# Fitting a minibinder to a Paenibacillaceae dehydrogenase

How does a small protein grip a surface where greasy side chains lie among charged ones? This site on a Paenibacillaceae dehydrogenase mixes nonpolar helical patches with arginines, glutamates and a proline-rich loop. A binder has to cover the nonpolar parts without leaving polar groups cut off from both water and a partner.

Target sequence: MKHQAKNQQPELPKARNIRRTCQSELYRAIKRMKVWIPEDKVKAAEKLYFQKVAANLVWIHENRSNRQKQLEWWEAHVCDELVAILEVDRQRFADAFKDAYGG

The starting design, a 65-residue minibinder: MSSFFDSLFGPEFTPEFFRAILRSFREEGVDPEVELQLIRQYLEYRRLNGGGARRRRRRRRRRAA

Modelled complex:
């Protein structure tokens, strides 16, 4: 009888993993802007970003290796709503987010 | 370095993967509206990629080679 583990795919992402990723990306962008933002606005922005990513997870998966398409998607469908919540300058936020994205 | 999303996924968005992620959403208390939007997107994905006669064609839309 073999005791080798069955071939397991890489651990599938869970809601918590996706949420933490969204939080990290926003944190890096906000940190780069060097402005103070009330905690309740930051939390609301994190929730919105997570909702956008979770709701579009199939598209994101299909484009998971294409950073430019991901940033174009983010700027087209996510950026303005985050700006509205955070009440920051759109251009500064978008630049900070793109600069921090992926690294 | 790489996109965080690149590190989150396996190679295919399989029905098994979809069901696992939905289970995780429910366990974490994700807003039902978000879950419904994902389900709609998944069903559209299956429609576009699941038909026998419409099986996805080779993806050569990029390289002119």
């Amino acid at each position: 009888m073999k005791h080798q583990a069955k071939n397991q795919q890489p651990e599938l992402p869970k809601a918590r993993n996706i949420r933490r990723t969204c939080q990290s990306e926003l944190y890096r962008a906000i940190k780069r802007m060097k402005v103070w933002i009330p905690e309740d606005k930051v939390k609301a922005a994190e929730k919105l970003y997570f909702q956008k990513v979770a709701a579009n997870l199939v598209w994101i998966h299909e484009n998971r290796s294409n950073r430019q398409k991901q940033l174009e998607w983010w700027e087209a469908h996510v950026c303005d709503e985050l700006v509205a919540i955070l009440e920051v300058d759109r251009q500064r936020f978008a630049d900070a987010f793109k600069d921090a994205y992926g690294g | 370095m790489s996109s965080f999303f690149d590190s989150l996924f396996g190679p295919e968005f399989t029905p098994e993967f979809f069901r696992a992620i939905l289970r995780s959403f429910r366990e974490e208390g994700v807003d039902p509206e978000v879950e419904l939007q994902l389900i709609r997107q998944y069903l559209e994905y299956r429609r576009l990629n699941g038909g026998g006669a419409r099986r996805r064609r080779r993806r050569r839309r990029r390289r002119a080679a």

All structures and effects on binding here are computed, not measured, and may be mistaken. Each trial applies its edits to the template, the best design so far, and is compared with it. Edits always name binder residues.

## Helix 1 and the flanking contacts

What happens with D6L and S7K in the binder's first helix? D6 lies against target R64, while S7 has no lasting contact. The pair is predicted to improve binding, and both edits enter the template. L6 still rests on R64, and K7 just grazes target E11. Leucine may suit the hydrocarbon stem of arginine, but contacts also shift elsewhere, so the cause is uncertain.

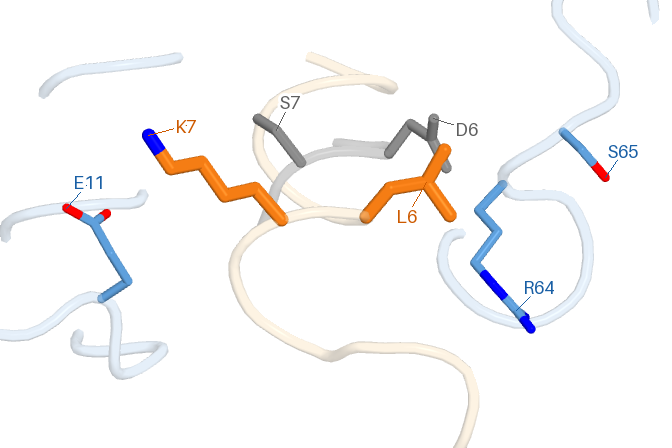
D6L and S7K near target E11, R64 and S65, with old side chains gray, new ones orange and target residues blue. In every panel, a dashed line is a polar contact in that particular model; the discussion ignores those that don't recur across predictions.

How does the template respond to F5I and Q41H? F5 leans on target V53 and I60. Q41, in helix 3, hydrogen-bonds to target N56 and the backbone of V58 and W59. Computed binding hardly moves, and the template stays. I5 only brushes the old partners, and H41 bonds to the backbone of target A55 instead. That new bond may offset some of the loss.

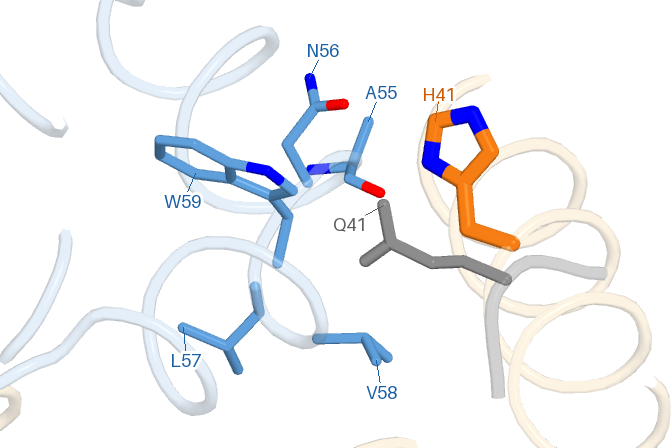
Q41H beside target A55, N56, L57, V58 and W59.

What about I21M with Y45R? I21, in helix 2, sits on target P13 and L57, and Y45, in helix 3, on target V58 and E62. This variant ranks worse and is dropped. M21 additionally reaches target I18, and R45 forms a salt bridge with E62, so the new contacts do not explain the decline. Perhaps these long, flexible side chains cost more to hold in place.

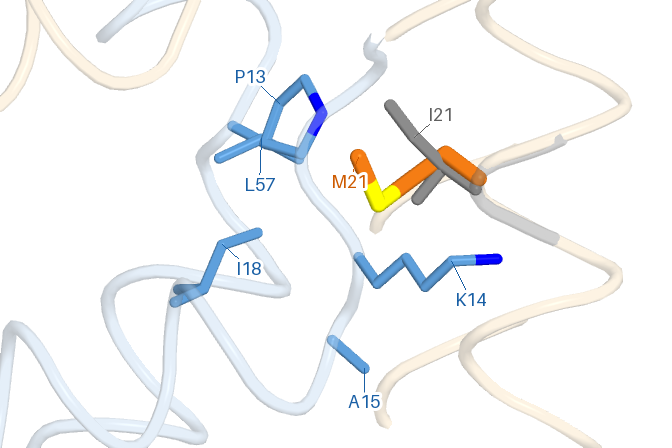
I21M among target P13, K14, A15, I18 and L57.

Do F4A and E28Q make a difference? F4 touches target T21, while E28, in helix 2, lies on target A15 and forms salt bridges with R16 and R19. The modelled interaction is about as strong as before, and neither edit is kept. A4 settles near target E25 and Y101, and Q28 retains only A15. The salt bridges may be worth little because water competes for the charges.

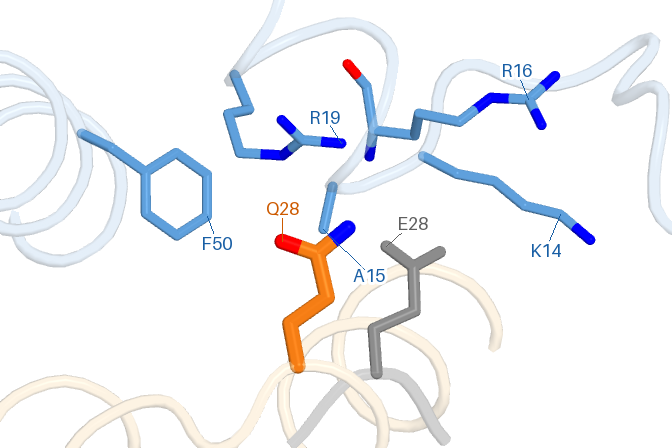
E28Q beside target A15, R16, R19 and F50.

## The surface around target L57 and H61

What follows from G10P, L38F and R63A together? G10, in the loop after helix 1, makes a backbone hydrogen bond to target H61. L38, in helix 3, touches target L57, and R63, in the tail, has no regular partner. Computed binding goes up, and all three edits are carried forward. P10 keeps the bond and adds target L12, F38 spans target L57 and V58, and A63 stays clear of the interface. A stiffer loop and broader nonpolar cover are both plausible causes.

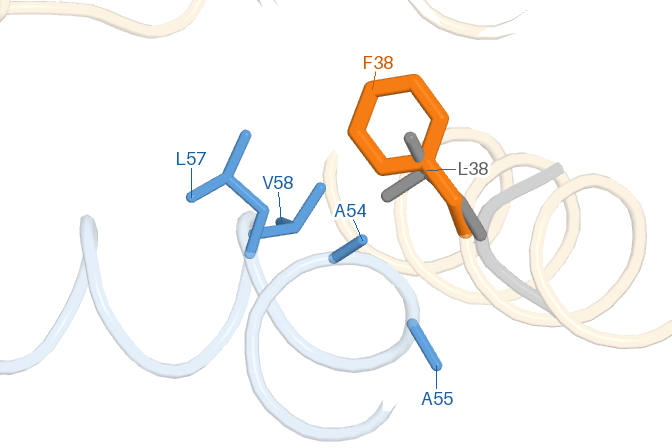
L38F beside target A54, A55, L57 and V58.

And if the template takes L6D, P10S and F38L? L6 currently rests on target R64, P10 on target L12 and H61, and F38 on target L57 and V58. The modelled interaction gets much weaker, so the template stands. D6 scarcely reaches R64, S10 keeps the H61 bond but loses L12, and L38 loses V58. Binder Q41 also gives up its bond to target N56. This supports the value of nonpolar packing across these positions without singling one out.

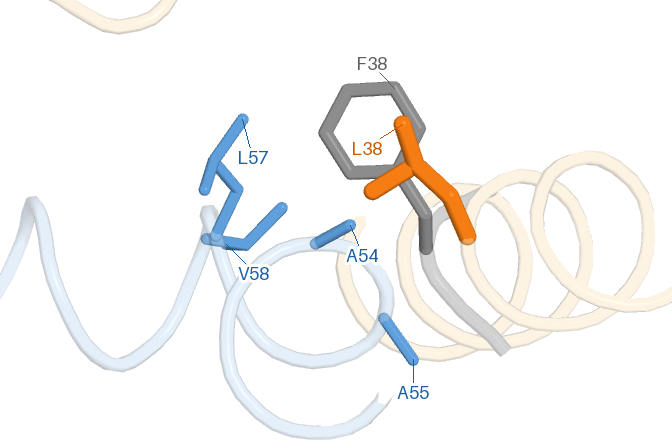
F38L beside target A54, A55, L57 and V58.

Where do K7R and F25Y lead? K7 has no persistent contact in this template, and F25, in helix 2, lies over target A15 and A54. The design ranks better and becomes the template. R7 also lacks a partner, whereas Y25 keeps the ring's packing and hydrogen-bonds to the backbone of A54. A hydroxyl that finds a partner with little change in ring size is the likelier explanation, though it is not tested alone.

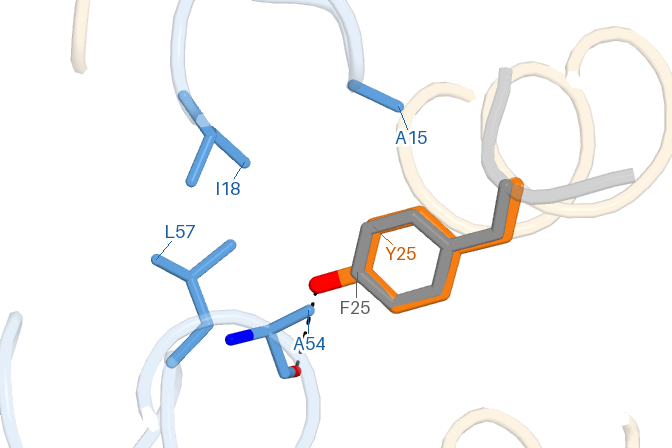
F25Y among target A15, I18, A54 and L57.

How do F13Y and Q41N fare? F13, in the loop before helix 2, covers target L57, V58 and H61. Q41 lies along target N56 and V58, bonding to N56 and the backbone of W59. These edits are predicted to impair binding and are discarded. Y13 loses L57. The shorter N41 bonds to N56 and the backbone of target A55 but leaves V58 and W59. Since histidine at 41 also lost the W59 bond with little effect, suspicion falls somewhat more on Y13, whose hydroxyl may fit this nonpolar spot poorly.

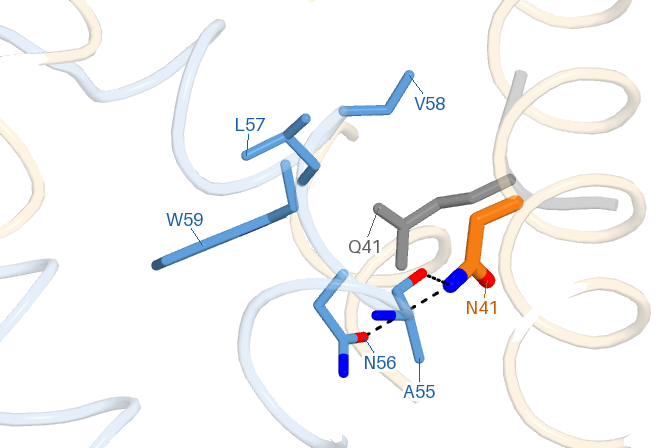
Q41N beside target A55, N56, L57, V58 and W59.

## The binder's N-terminus and the patch at target F50

What comes of M1L and F5L? M1 touches target T21, and F5 now lies on target I18 and T21. Predicted binding is essentially unchanged, and the template is retained. L1 adds target V53 and I60 and a backbone bond to target E25, while L5 adds target P13 and N17. These extra contacts bring no clear gain, which suggests that the N-terminus has several comparable ways to settle.

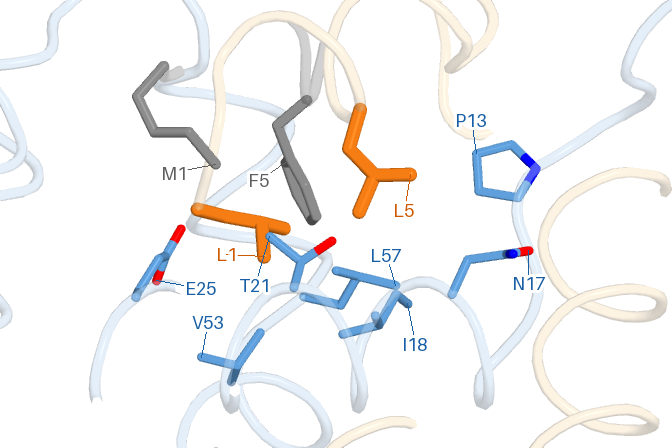
M1L and F5L near target P13, I18, T21, E25 and V53, with the old binder laid onto the new pose.

What do S24L and Y25W do in helix 2? S24 touches target K14 and hydrogen-bonds to the backbone of A15. Y25 covers target A15 and A54, bonding to the backbone of the latter. Computed binding goes down sharply, and both edits are left behind. L24 touches K14 and A15 but cannot make serine's side-chain bond. W25 keeps the A54 bond and spreads onto target I18, F50 and L57, while binder V30 loses F50. The lost serine bond, crowding by tryptophan, or both could be responsible.

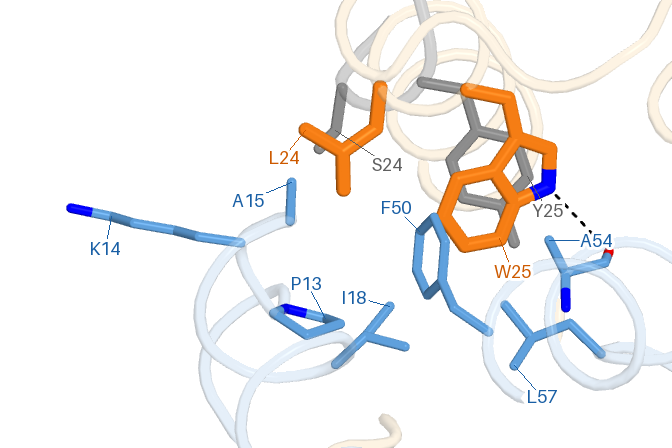
Y25W and S24L among target K14, A15, I18, F50, A54 and L57.

What is the effect of L6Q and F9N? L6 rests on target R64, and F9, just past helix 1, on target P13, L57 and H61. The variant ranks worse and is set aside. Q6 hydrogen-bonds to target R67, N9 finds no stable contact, and the binder shifts on the target. The ring of F9 probably helps seat the binder, a job that a small amide is poorly suited to.

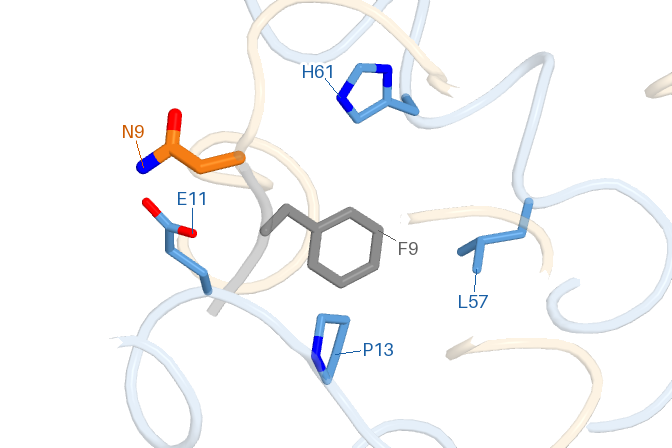
F9N near target E11, P13, L57 and H61.

Does the target distinguish V30L and V34I from the two valines? V30, in the loop before helix 3, touches target F50, and V34, within that helix, touches target Q51, A54 and A55. The variant ranks about level with the template, which remains in place. Both larger residues keep the same partners. Binder E28 gains target F50, while binder D31 loses its bond to target Q51. There seems to be room for an extra carbon at each position, but little reward for it.

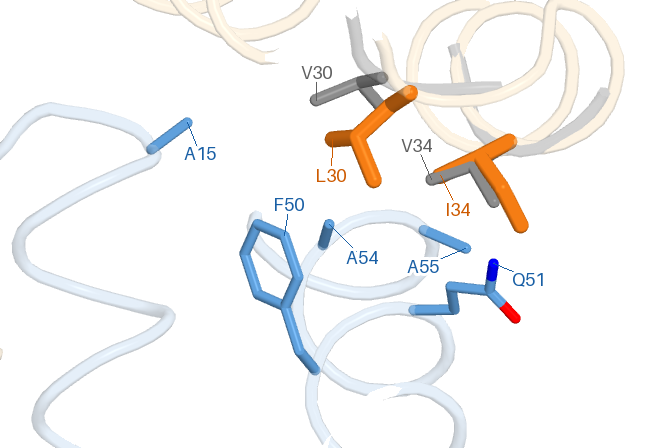
V34I and V30L beside target A15, F50, Q51, A54 and A55.

## The target's proline-rich loop and the rim

What happens when two rings become acids, in F4E and F17E? F4 has no consistent contact by now, and F17, in helix 2, lies on target L12 and P13. The modelled interaction gets stronger, and both edits join the template. E4 remains without a partner. E17 still lies against L12 and now hydrogen-bonds to its backbone, while binder F9 gains target L12 and R64. Glutamate may help secure the loop through an exposed backbone NH, and added negative charge may also suit this basic target.

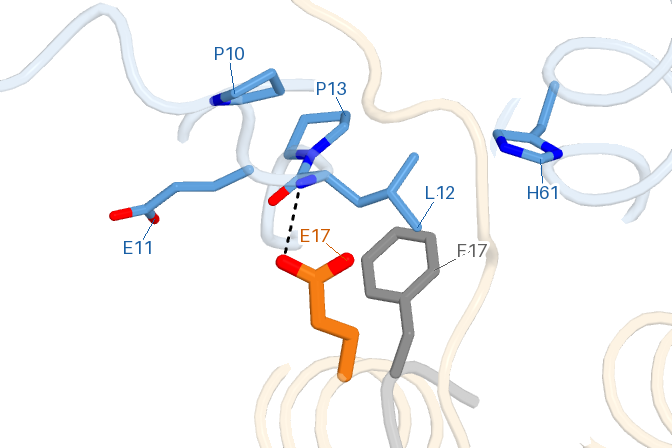
F17E beside target P10, E11, L12, P13 and H61.

How about E12T with E17K? Binder E12, in the loop before helix 2, skims target L12 and H61, and E17 holds the backbone of target L12. Computed binding goes down, so the glutamates stay. T12 only skims H61, and K17 touches L12 without the hydrogen bond. Binder A20 and I21 also lose target K14. This fits a need for an acceptor at 17, although the overall shift toward positive charge could matter too.

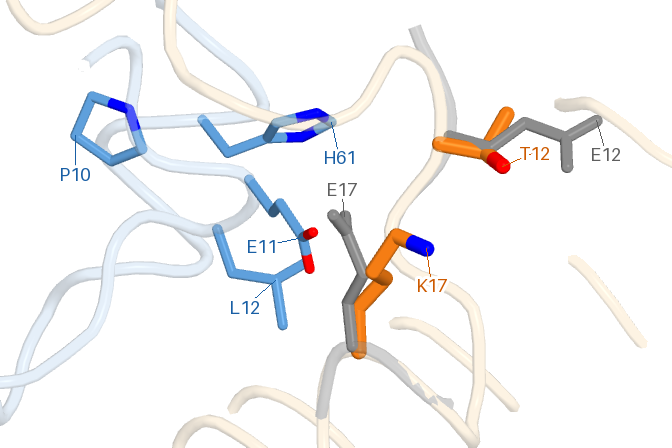
E17K and E12T near target P10, E11, L12 and H61.

What do S2N, L6M and V30R bring? S2, at the N-terminus, touches target Y101 and makes a backbone bond to target E25. L6 now rests on target Q70, and V30 on target F50. The set is predicted to impair binding severely and is not adopted. No reliable binding arrangement emerges, so contacts cannot explain the result. One possibility is that arginine suits the nonpolar F50 patch less well than valine or leucine does.

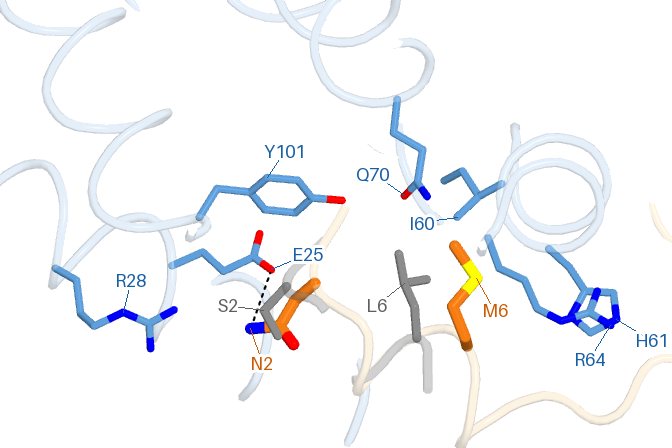
L6M and S2N with target E25, R28, I60, H61, R64, Q70 and Y101.

How does the binder take to F5V and P10F? F5 touches target P13 and T21. Binder P10 nestles against the target's P10, E11 and L12, with a backbone bond to target H61. The design ranks worse, and the template is unchanged. V5 loses regular contact, and F10 merely brushes target R64, with the H61 bond gone. Glycine, proline and serine all kept that bond, so a large ring may disturb the loop's fit. Valine may also be too short at position 5.

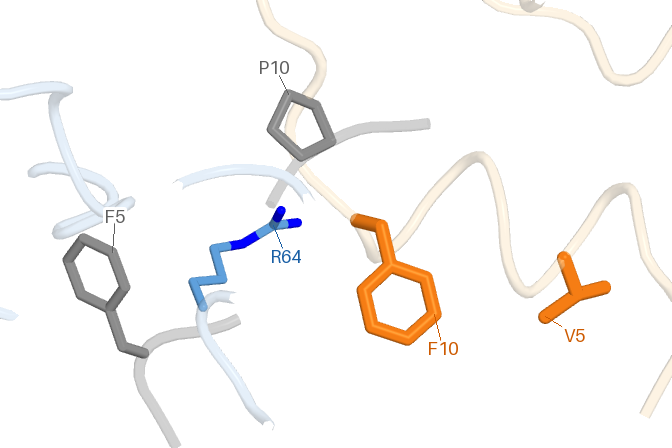
P10F and F5V near target R64, with the old binder laid onto the new pose.

What results from Y42F and Y45L in helix 3? Both tyrosines lie on target V58, and Y45 also reaches target E62. The modelled interaction gets far weaker, and the tyrosines are kept. The variant has no dependable docked structure from which to read a cause. Both edits remove a hydroxyl and one removes a ring, features that may suit this boundary between nonpolar and charged surface.

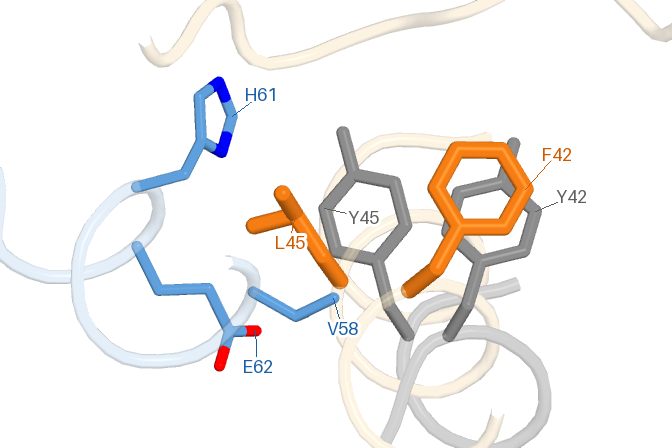
Y45L and Y42F near target V58, H61 and E62, with the variant laid onto the earlier design's pose.

## What the target asks of a binder

The best design overall is the template produced by F4E and F17E. It ranks far better than the start, with a confidently predicted interface, and carries F4E, D6L, S7R, G10P, F17E, F25Y, L38F and R63A.

Its sequence: MSSEFLRLFPPEFTPEEFRAILRSYREEGVDPEVELQFIRQYLEYRRLNGGGARRRRRRRRRAAA

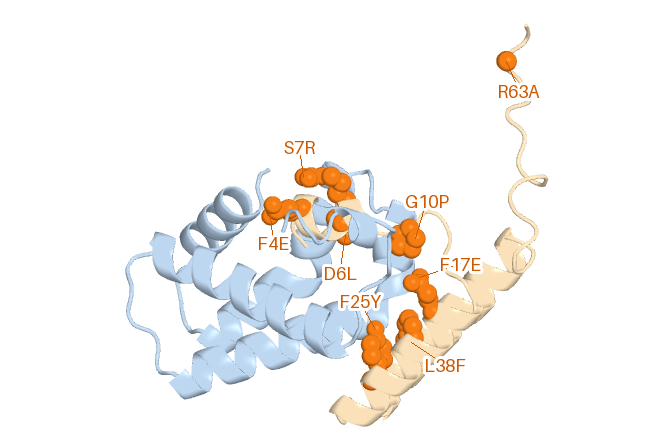
The whole final complex, with the target pale blue, the binder pale orange and side chains that differ from the start as orange spheres.

The predictions favor a nonpolar center around target L57 and V58, supplied by binder F9, F13, I21 and F38, with Y42 and Y45 continuing along V58. They favor leucine at binder position 6, and proline at 10 to meet the target's loop while keeping the backbone bond to target H61. Around this center, they favor side chains that hydrogen-bond to the target's backbone: binder E17 to L12, S24 to A15 and Y25 to A54.

Binder positions 1, 5, 30 and 34 appear to accept similar nonpolar residues, position 4 needs no ring, and the salt bridges of binder E28 seem dispensable. The predictions disfavor variants with polar residues at binder positions 6, 9 or 13, extra bulk at 10, 24 or 25, positive charge at 17, 30 or 45, or both helix 3 tyrosines replaced. Because the edits come in groups, each warning is an inference about its position. Across the trials, a close fit with satisfied polar groups appears to count for more than touching additional target residues.